# Mutations in a minibinder against a DUF1893 domain-containing protein

The target is a DUF1893 domain-containing protein from a Candidatus Bathyarchaeota archaeon.

Target sequence: MDDPQIAAYELKSRDVNLLIVKNGSVLYQSSDPGIAGFLRAIDECGPDLYSSTVADKIVGRAVAMLCLYCKIRYVYAVSMTEGAHKLLTEMNVPHISETYIQKLMNRQGTDLCPFERAIKGINDPEEAYKILKKFSTEIKMKASNPFQIEPSRLG

Starting binder: QSEAFYSMVANLLKRMQRRDPEKFKEVAKKFGLSEKEAKNGDFEKIVKKLSDDRILELFMELFQYAMENNQ

This is the structural model for those sequences.
């Protein structure tokens, strides 16, 4: 099996959300929700992500931008948005998805997923990465300190 | 083999039938796949009837074809 075949196979057999392969071996895996796993892979693997293969259960424009930022060679998806497909095609990144969906929605189904919305209209992968990393950090801060805004009133 | 792997192989097989029916017929003959079950949409049944070694061979052929024809 080549790297894209390994990545697709191992994503399914390990039942993880994200799996990255390089030189015939699994470099990274994560079941973190959203893009958190990919952002951590960038932090932990750094330049080792260059020319690797990404397999991911859900690839929207946010994940596609991270793939472009890291110069990922191949992308496999279980589900891919039309926006991600268009972007990867325009940038000549080889990819396969099992299914295509129009958009990623928030949990309530009323708007785009917050990460998709945060980079709406952004076309530069480096800019997209900075926005996504900052937004992910802000969400983590709110989750760890829900009362940070008014600590003196909560007692 | 996991249920998620069977579903992936079934989806790749369905993709081939939709995009290239002549290639699908060639692969179906090679692996002894039921064209009747394929017409009924029973792709997971088709895949689950194969031995583990044959499913892996089918996966590799379907995946390689999809990668070559995605560009």
């Amino acid at each position: 099996m080549d790297d894209p075949q390994i990545a697709a196979y191992e994503l399914k057999s390990r039942d993880v959300n994200l799996l990255i392969v390089k030189n015939g071996s699994v470099l990274y895996q994560s079941s973190d929700p959203g893009i958190a796993g990919f952002l951590r892979a960038i932090d932990e693997c750094g330049p080792d992500l260059y020319s690797s293969t990404v397999a991911d259960k859900i690839v929207g424009r946010a994940v596609a931008m991270l793939c472009l930022y890291c110069k990922i060679r191949y992308v496999y998806a279980v589900s891919m948005t039309e926006g991600a497909h268009k972007l990867l095609t325009e940038m000549n990144v080889p990819h396969i998805s099992e299914t295509y969906i129009q958009k990623l929605m928030n949990r309530q189904g009323t708007d785009l997923c917050p990460f998709e919305r945060a980079i709406k209209g952004i076309n530069d992968p480096e800019e997209a990465y900075k926005i996504l990393k900052k937004f992910s950090t802000e969400i983590k801060m709110k989750a760890s300190n829900p009362f940070q805004i008014e600590p003196s009133r909560l007692g | 083999q996991s249920e998620a792997f069977y579903s992936m192989v079934a989806n790749l097989l369905k993709r081939m039938q939709r995009r290239d029916p002549e290639k699908f017929k060639e692969v179906a003959k090679k692996f002894g796949l039921s064209e009747k079950e394929a017409k009924n949409g029973d792709f997971e049944k088709i895949v689950k009837k194969l031995s583990d070694d044959r499913i892996l061979e089918l996966f590799m052929e379907l995946f390689q074809y999809a990668m070559e024809n995605n560009q």

Every structure and outcome here is computed, so stronger or weaker binding is a prediction and never a measurement.

1. What does tyrosine in place of the binder's Phe5 do? Predicted binding is much weaker, and the starting sequence remains the working design. Phe5, in the first helix, rests against the target's Tyr9. Tyrosine adds only a hydroxyl, which may be hard to accommodate there, but the variant's placement is too uncertain to tell.

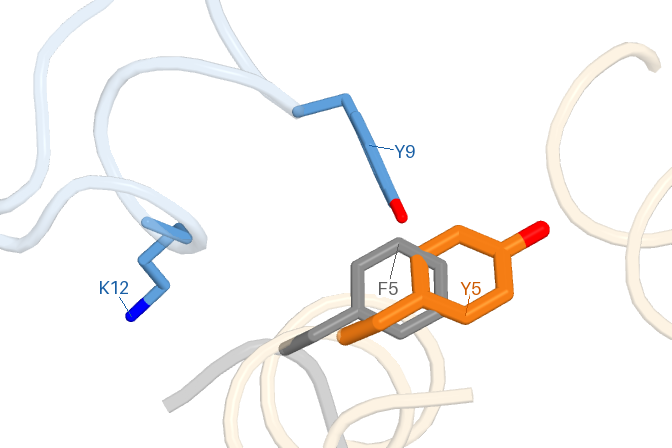
Tyrosine in place of Phe5 near the target's Tyr9 and Lys12, with the old side chain gray, the new one orange and target residues blue. The close-ups each come from a single predicted structure, whose polar contacts are dashed; the text goes by what most predictions agree on, which may be fewer bonds.

2. What about tyrosine in place of Phe63? The calculation strongly disfavors it. Phe63, in the binder's fifth helix, nestles among the target's Pro4, Gln5, Ala8, Tyr76 and Ile96. The variant cannot be positioned reliably, perhaps because burying a hydroxyl in this largely nonpolar patch is costly.

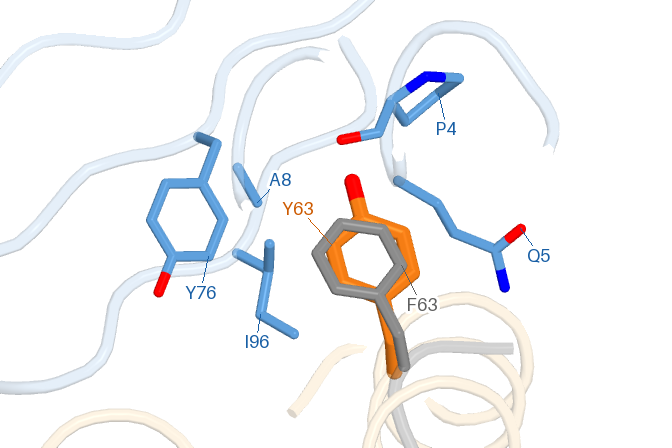
Tyrosine in place of Phe63, with the target's Pro4, Gln5, Ala8, Tyr76 and Ile96.

3. How does the binder fare with threonine in place of Ser2 and isoleucine in place of Gln71? Predicted affinity is about the same, and neither is kept. Like serine, Thr2 only grazes the target's Lys12 and Ser13, while Ile71 gives up glutamine's contact with Pro94. Elsewhere, the binder's Arg15 gains a hydrogen bond to the target's Glu98 backbone, and Ala4 loses its contact with Lys12.

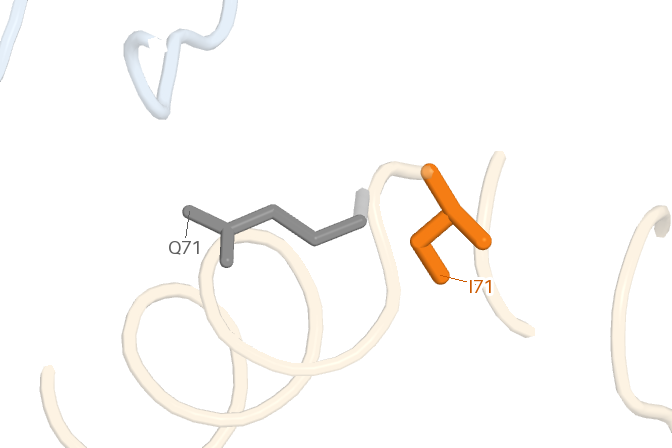
Isoleucine in place of Gln71, with the old binder laid onto the new pose and no target residue near enough to draw.

4. What follows from aspartate in place of Phe59 and glutamate in place of Gln64? Predicted affinity decreases sharply, leaving no dependable model of the complex. Phe59 covers the target's Met1, Gln5 and Tyr9, whereas Gln64 only brushes Gln5. Trading a broad ring for a short, charged group is the likelier cause, though the pair is not separated.

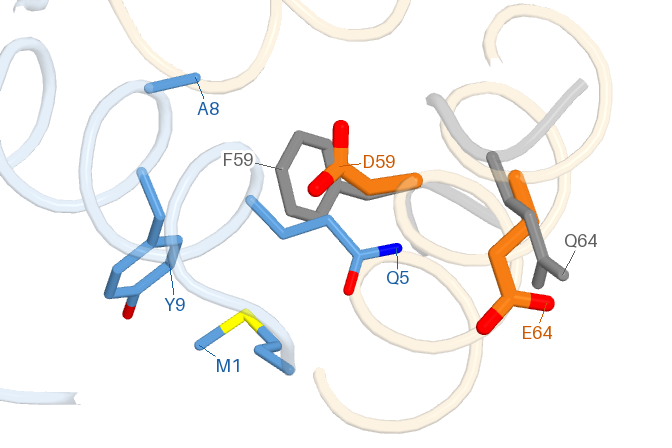
Aspartate in place of Phe59 and glutamate in place of Gln64, laid onto the earlier pose beside the target's Met1, Gln5, Ala8 and Tyr9.

5. What happens with glycine in place of Ala4? The binder is predicted to bind more tightly, and this becomes the working design. Alanine's methyl group lies against the target's Lys12, which glycine hardly reaches. Less contact does not itself explain a gain, but the extra room may let the first helix settle better.

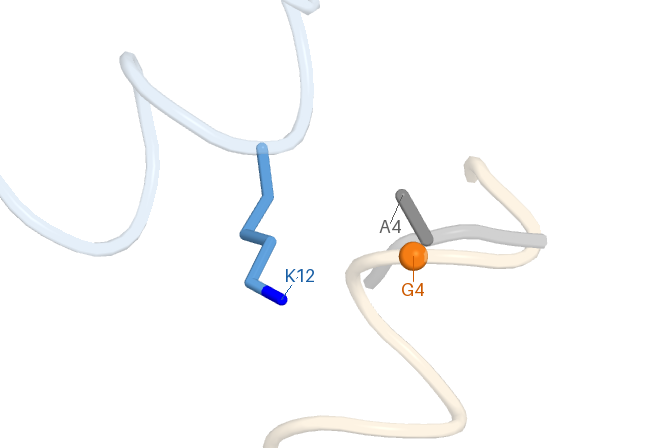
Glycine in place of Ala4, beside the target's Lys12.

6. What comes of histidine in place of Asn69 and glutamine in place of Asn70? The calculation favors the pair, and both are carried forward. Position 69 makes no lasting target contact with either residue. Gln70 retains asparagine's hydrogen bond to the target's His95 backbone and also leans on Pro94. Its longer reach plausibly helps, although a contribution from His69 cannot be excluded.

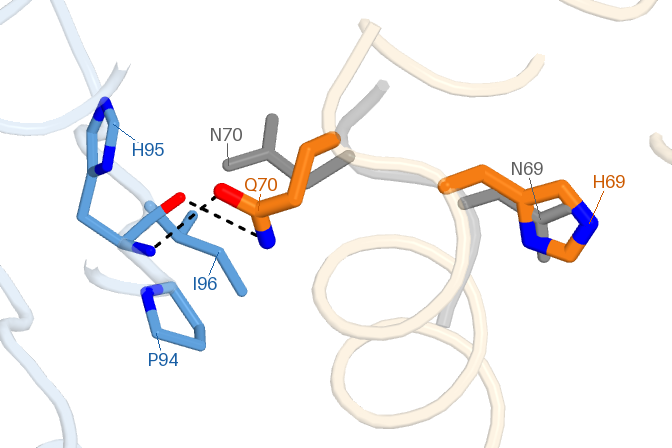
Glutamine in place of Asn70 and histidine in place of Asn69, with the target's Pro94, His95 and Ile96.

7. How do glycine in place of Phe59 and valine in place of Met60 turn out? They are predicted to be very damaging. Gly59 loses the ring's hold on the target's Met1, Gln5 and Tyr9. Val60 only skims Gln5, where methionine touched Met1 and Gln5 and made a backbone hydrogen bond with the latter. Besides stripping away surface, these residues may unsettle the helix, since neither suits one well.

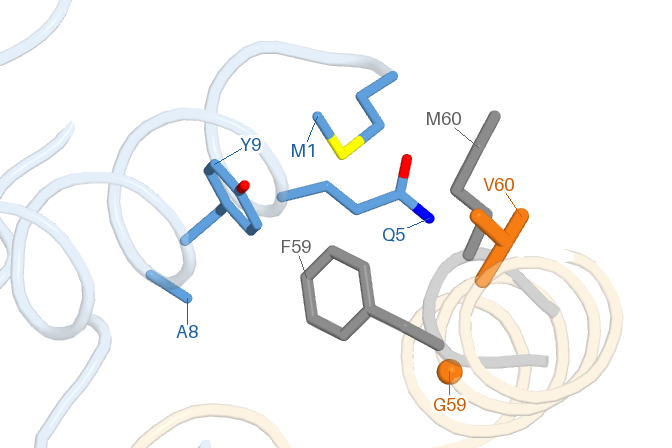
Glycine in place of Phe59 and valine in place of Met60, with the target's Met1, Gln5, Ala8 and Tyr9.

8. What is the effect of methionine in place of Phe5 and leucine in place of Met60? The pair is predicted to be tolerated, with no clear gain, so the working design stands. Met5 still meets the target's Tyr9, suggesting that nonpolar bulk can serve without a ring. Leu60 keeps Met1 but lets go of Gln5, while the binder's Gln70 gains a hydrogen bond to the target's Tyr74.

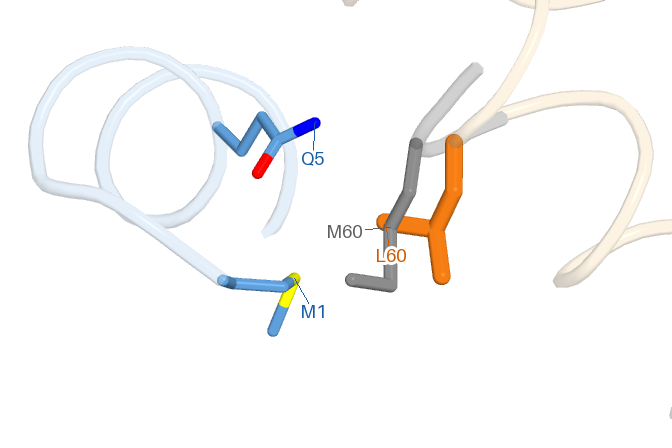
Leucine in place of Met60, with the target's Met1 and Gln5.

9. And threonine in place of Ser7 with arginine in place of Met67? Predicted binding hardly changes, and neither is adopted. Position 7 stays clear of the target. Met67 touches the target's Pro4, Tyr74, Pro94 and Ile96; arginine keeps Pro4 and Tyr74 and forms a salt bridge with Asp2. The new charge pairing may simply offset the lost nonpolar contact.

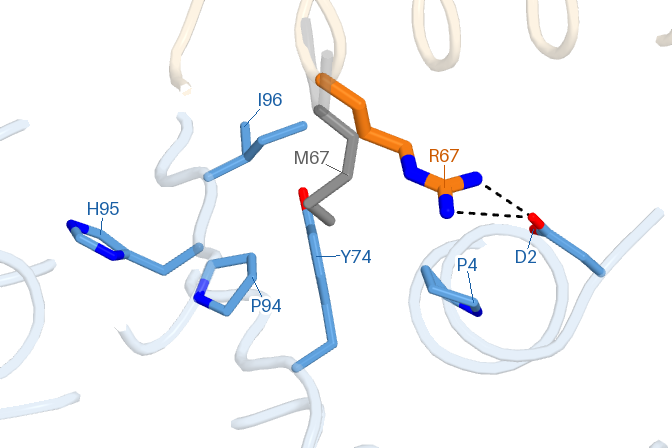
Arginine in place of Met67, with target residues including Asp2, Pro4 and Tyr74.

10. What results from aspartate in place of Ser2 and glutamate in place of Arg18? The binder is predicted to bind far more weakly. Asp2 engages the target's Ser13 more closely than serine does and hydrogen-bonds to its backbone, while position 18 stays out of contact. These contacts do not explain the loss, though the shift toward negative charge could matter.

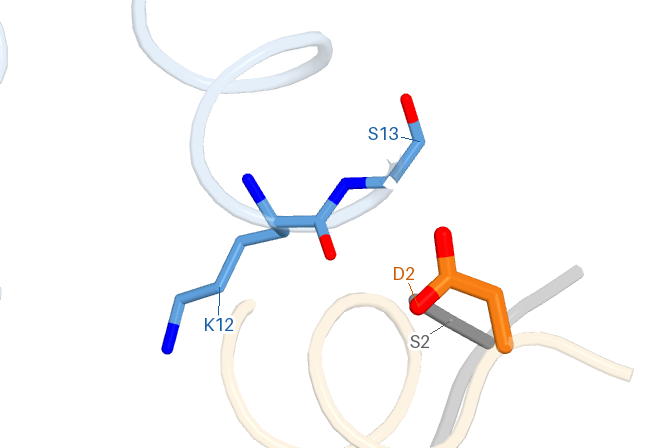
Aspartate in place of Ser2, with the target's Lys12 and Ser13.

11. How does the calculation judge alanine in place of Leu56 and valine in place of Gln71? It disfavors them heavily. Leu56 lies against the target's Tyr9, which alanine no longer reaches, and the binder's Met60 loses its backbone hydrogen bond with Gln5. Position 71 goes from brushing the target's His85 to brushing His85 and Thr89, so the shortened side chain at 56 is the more probable cause.

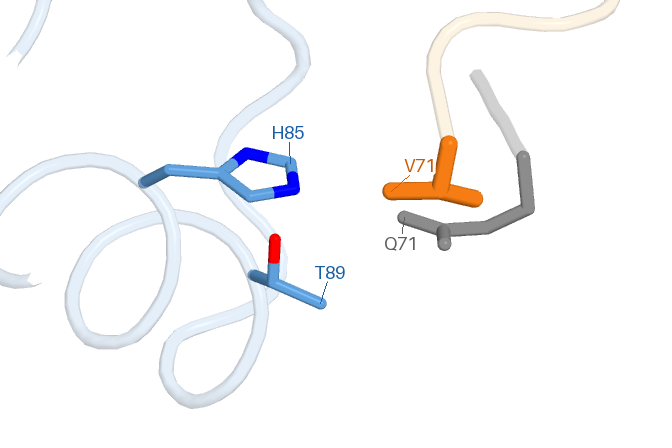
Valine in place of Gln71, with the target's His85 and Thr89.

12. What does tyrosine in place of Gly4 bring? Predicted affinity falls steeply. The ring presses against the target's Lys12 and Asp15, making more contact than glycine does. With glycine also favored over alanine in round 5, the inference is that bulk here interferes with the fit.

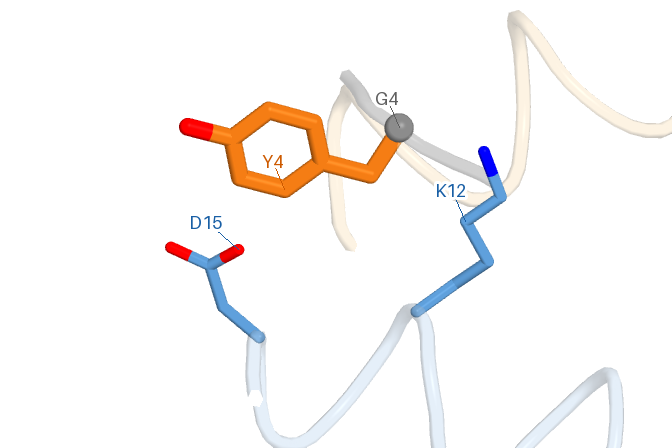
Tyrosine in place of Gly4, with the target's Lys12 and Asp15.

13. What about isoleucine in place of Gln1 and glutamate in place of Ala66? Predicted binding is weaker. Ile1 loses glutamine's faint contact with the target's Tyr9. Glu66 sits against Ile96 as alanine does, but brings a charge to a nonpolar neighbor, which may be costly. Either mutation could be responsible.

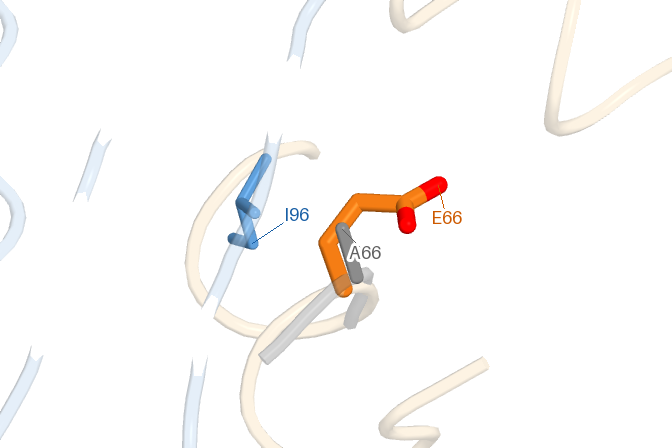
Glutamate in place of Ala66, beside the target's Ile96.

14. What happens with tyrosine in place of Phe5 and methionine in place of Gln64? The combination is predicted to be severely damaging, and its position on the target is uncertain. Phe5's contact with the target's Tyr9 and Gln64's light touch on Gln5 are both at stake. Tyr5 alone has a similar effect in round 1, so little can be learned about Met64.

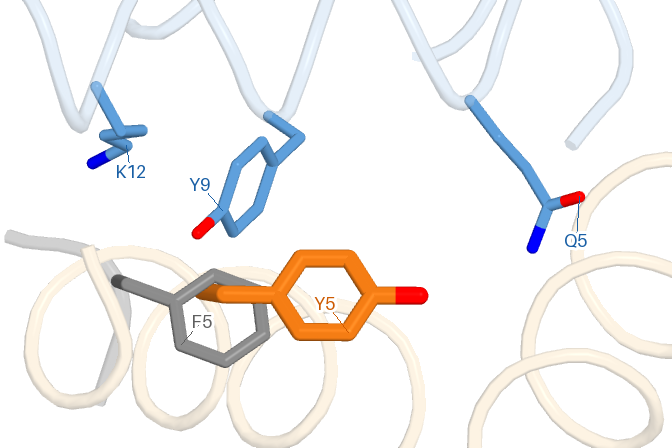
Tyrosine in place of Phe5, with the target's Gln5, Tyr9 and Lys12.

15. Where do phenylalanine in place of Met8 and glutamate in place of Met60 lead? Predicted binding is far weaker, with no trustworthy placement. The binder's flexible Met8 fits among the target's Ala8, Lys12, Tyr76 and Glu98, where a rigid ring may not. Glu60 would put a negative charge by the target's Met1 and Gln5, not far along the chain from acidic Asp2. Their separate effects are unknown.

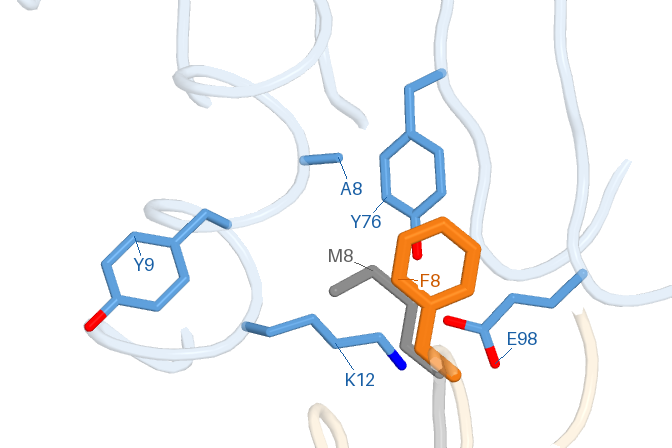
Phenylalanine in place of Met8, with the target's Ala8, Tyr9, Lys12, Tyr76 and Glu98.

16. How do isoleucine in place of Met67 and threonine in place of Gln71 fare? Predicted affinity decreases. Ile67 keeps the target's Pro4 and Ile96 but loses Tyr74 and Pro94, and Thr71 drops a marginal contact with His85. A shorter, branched side chain at 67 may lack the reach this site needs.

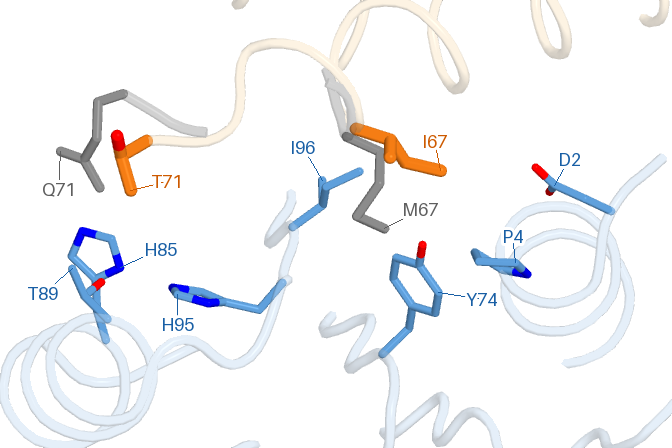
Isoleucine in place of Met67 and threonine in place of Gln71, with target residues including Pro4, Tyr74, His85 and Ile96.

17. What do lysine in place of Met60 and glutamine in place of Met67 do? They are predicted to be advantageous, and both enter the working design. Lys60 keeps contact with the target's Met1 but not Gln5. Gln67 stays against Tyr74 and exchanges methionine's other contacts for a hydrogen bond to Asp2. Polar groups may suit this acidic end of the target, though the credit cannot be divided, and arginine's salt bridge in round 9 brings no net gain.

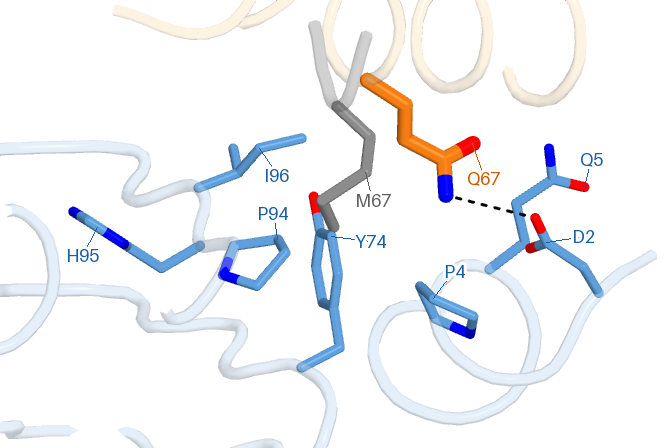
Glutamine in place of Met67, with target residues including Asp2, Pro4 and Tyr74.

18. What is the effect of asparagine in place of Arg15 and methionine in place of Leu56? Predicted affinity increases, and both are kept. Arg15 has no persistent target contact in the working design, whereas Asn15 hydrogen-bonds to the target's Glu98 backbone. Met56 preserves leucine's contact with Tyr9. Either could help, and the bond alone may not be the reason, since Arg15 also reaches that backbone in rounds 3, 9 and 13 without overall improvement.

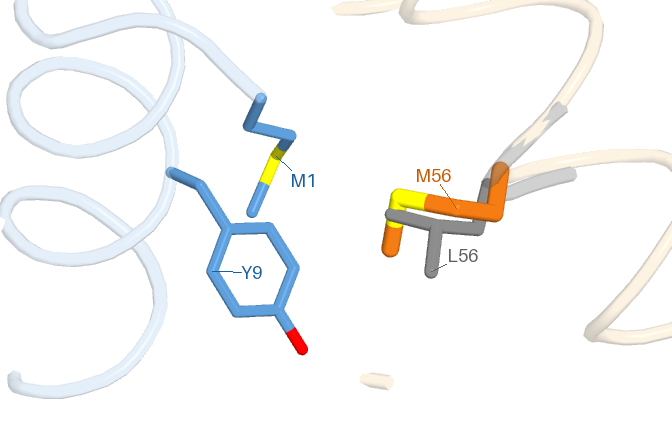
Methionine in place of Leu56, with the target's Met1 and Tyr9.

The round 18 design is the best overall, with a confidently modelled interface and much stronger predicted binding than the start. It carries Gly4, Asn15, Met56, Lys60, Gln67, His69 and Gln70.

Final binder: QSEGFYSMVANLLKNMQRRDPEKFKEVAKKFGLSEKEAKNGDFEKIVKKLSDDRIMELFKELFQYAQEHQQ

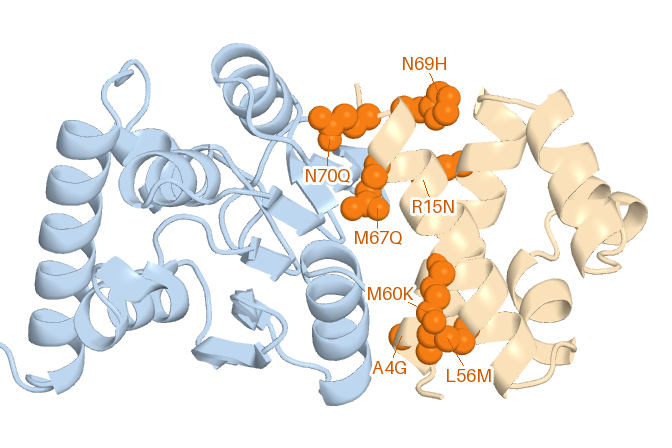
The whole final complex, with the target pale blue, the binder pale orange and side chains that differ from the start as orange spheres.

What does this target want from a binder? The predictions favor a nonpolar center on the first and fifth helices. Phe63 occupies the patch around the target's Pro4, Ala8, Tyr76 and Ile96, with the binder's Met8 and Ala66 alongside. Phe59 covers the target's Met1, Gln5 and Tyr9, and phenylalanine or methionine at 5 and leucine or methionine at 56 also meet Tyr9. Position 4 does best with glycine.

Around that center, the predictions favor polar side chains: Asn11 and Asn15 at the target's Glu98, Lys60 by Met1, Gln67 at Asp2 and Tyr74, and Gln70 at Pro94 and the His95 backbone. Those introduced here come in pairs of mutations, so their individual worth is uncertain.

The clearest things to avoid are tyrosine at binder positions 4, 5 and 63. On the evidence of paired mutations, the predictions also disfavor shrinking 56 or 59, a ring at 8, isoleucine at 67 and the added acidic residues tried at 2, 18, 59, 60, 64 and 66.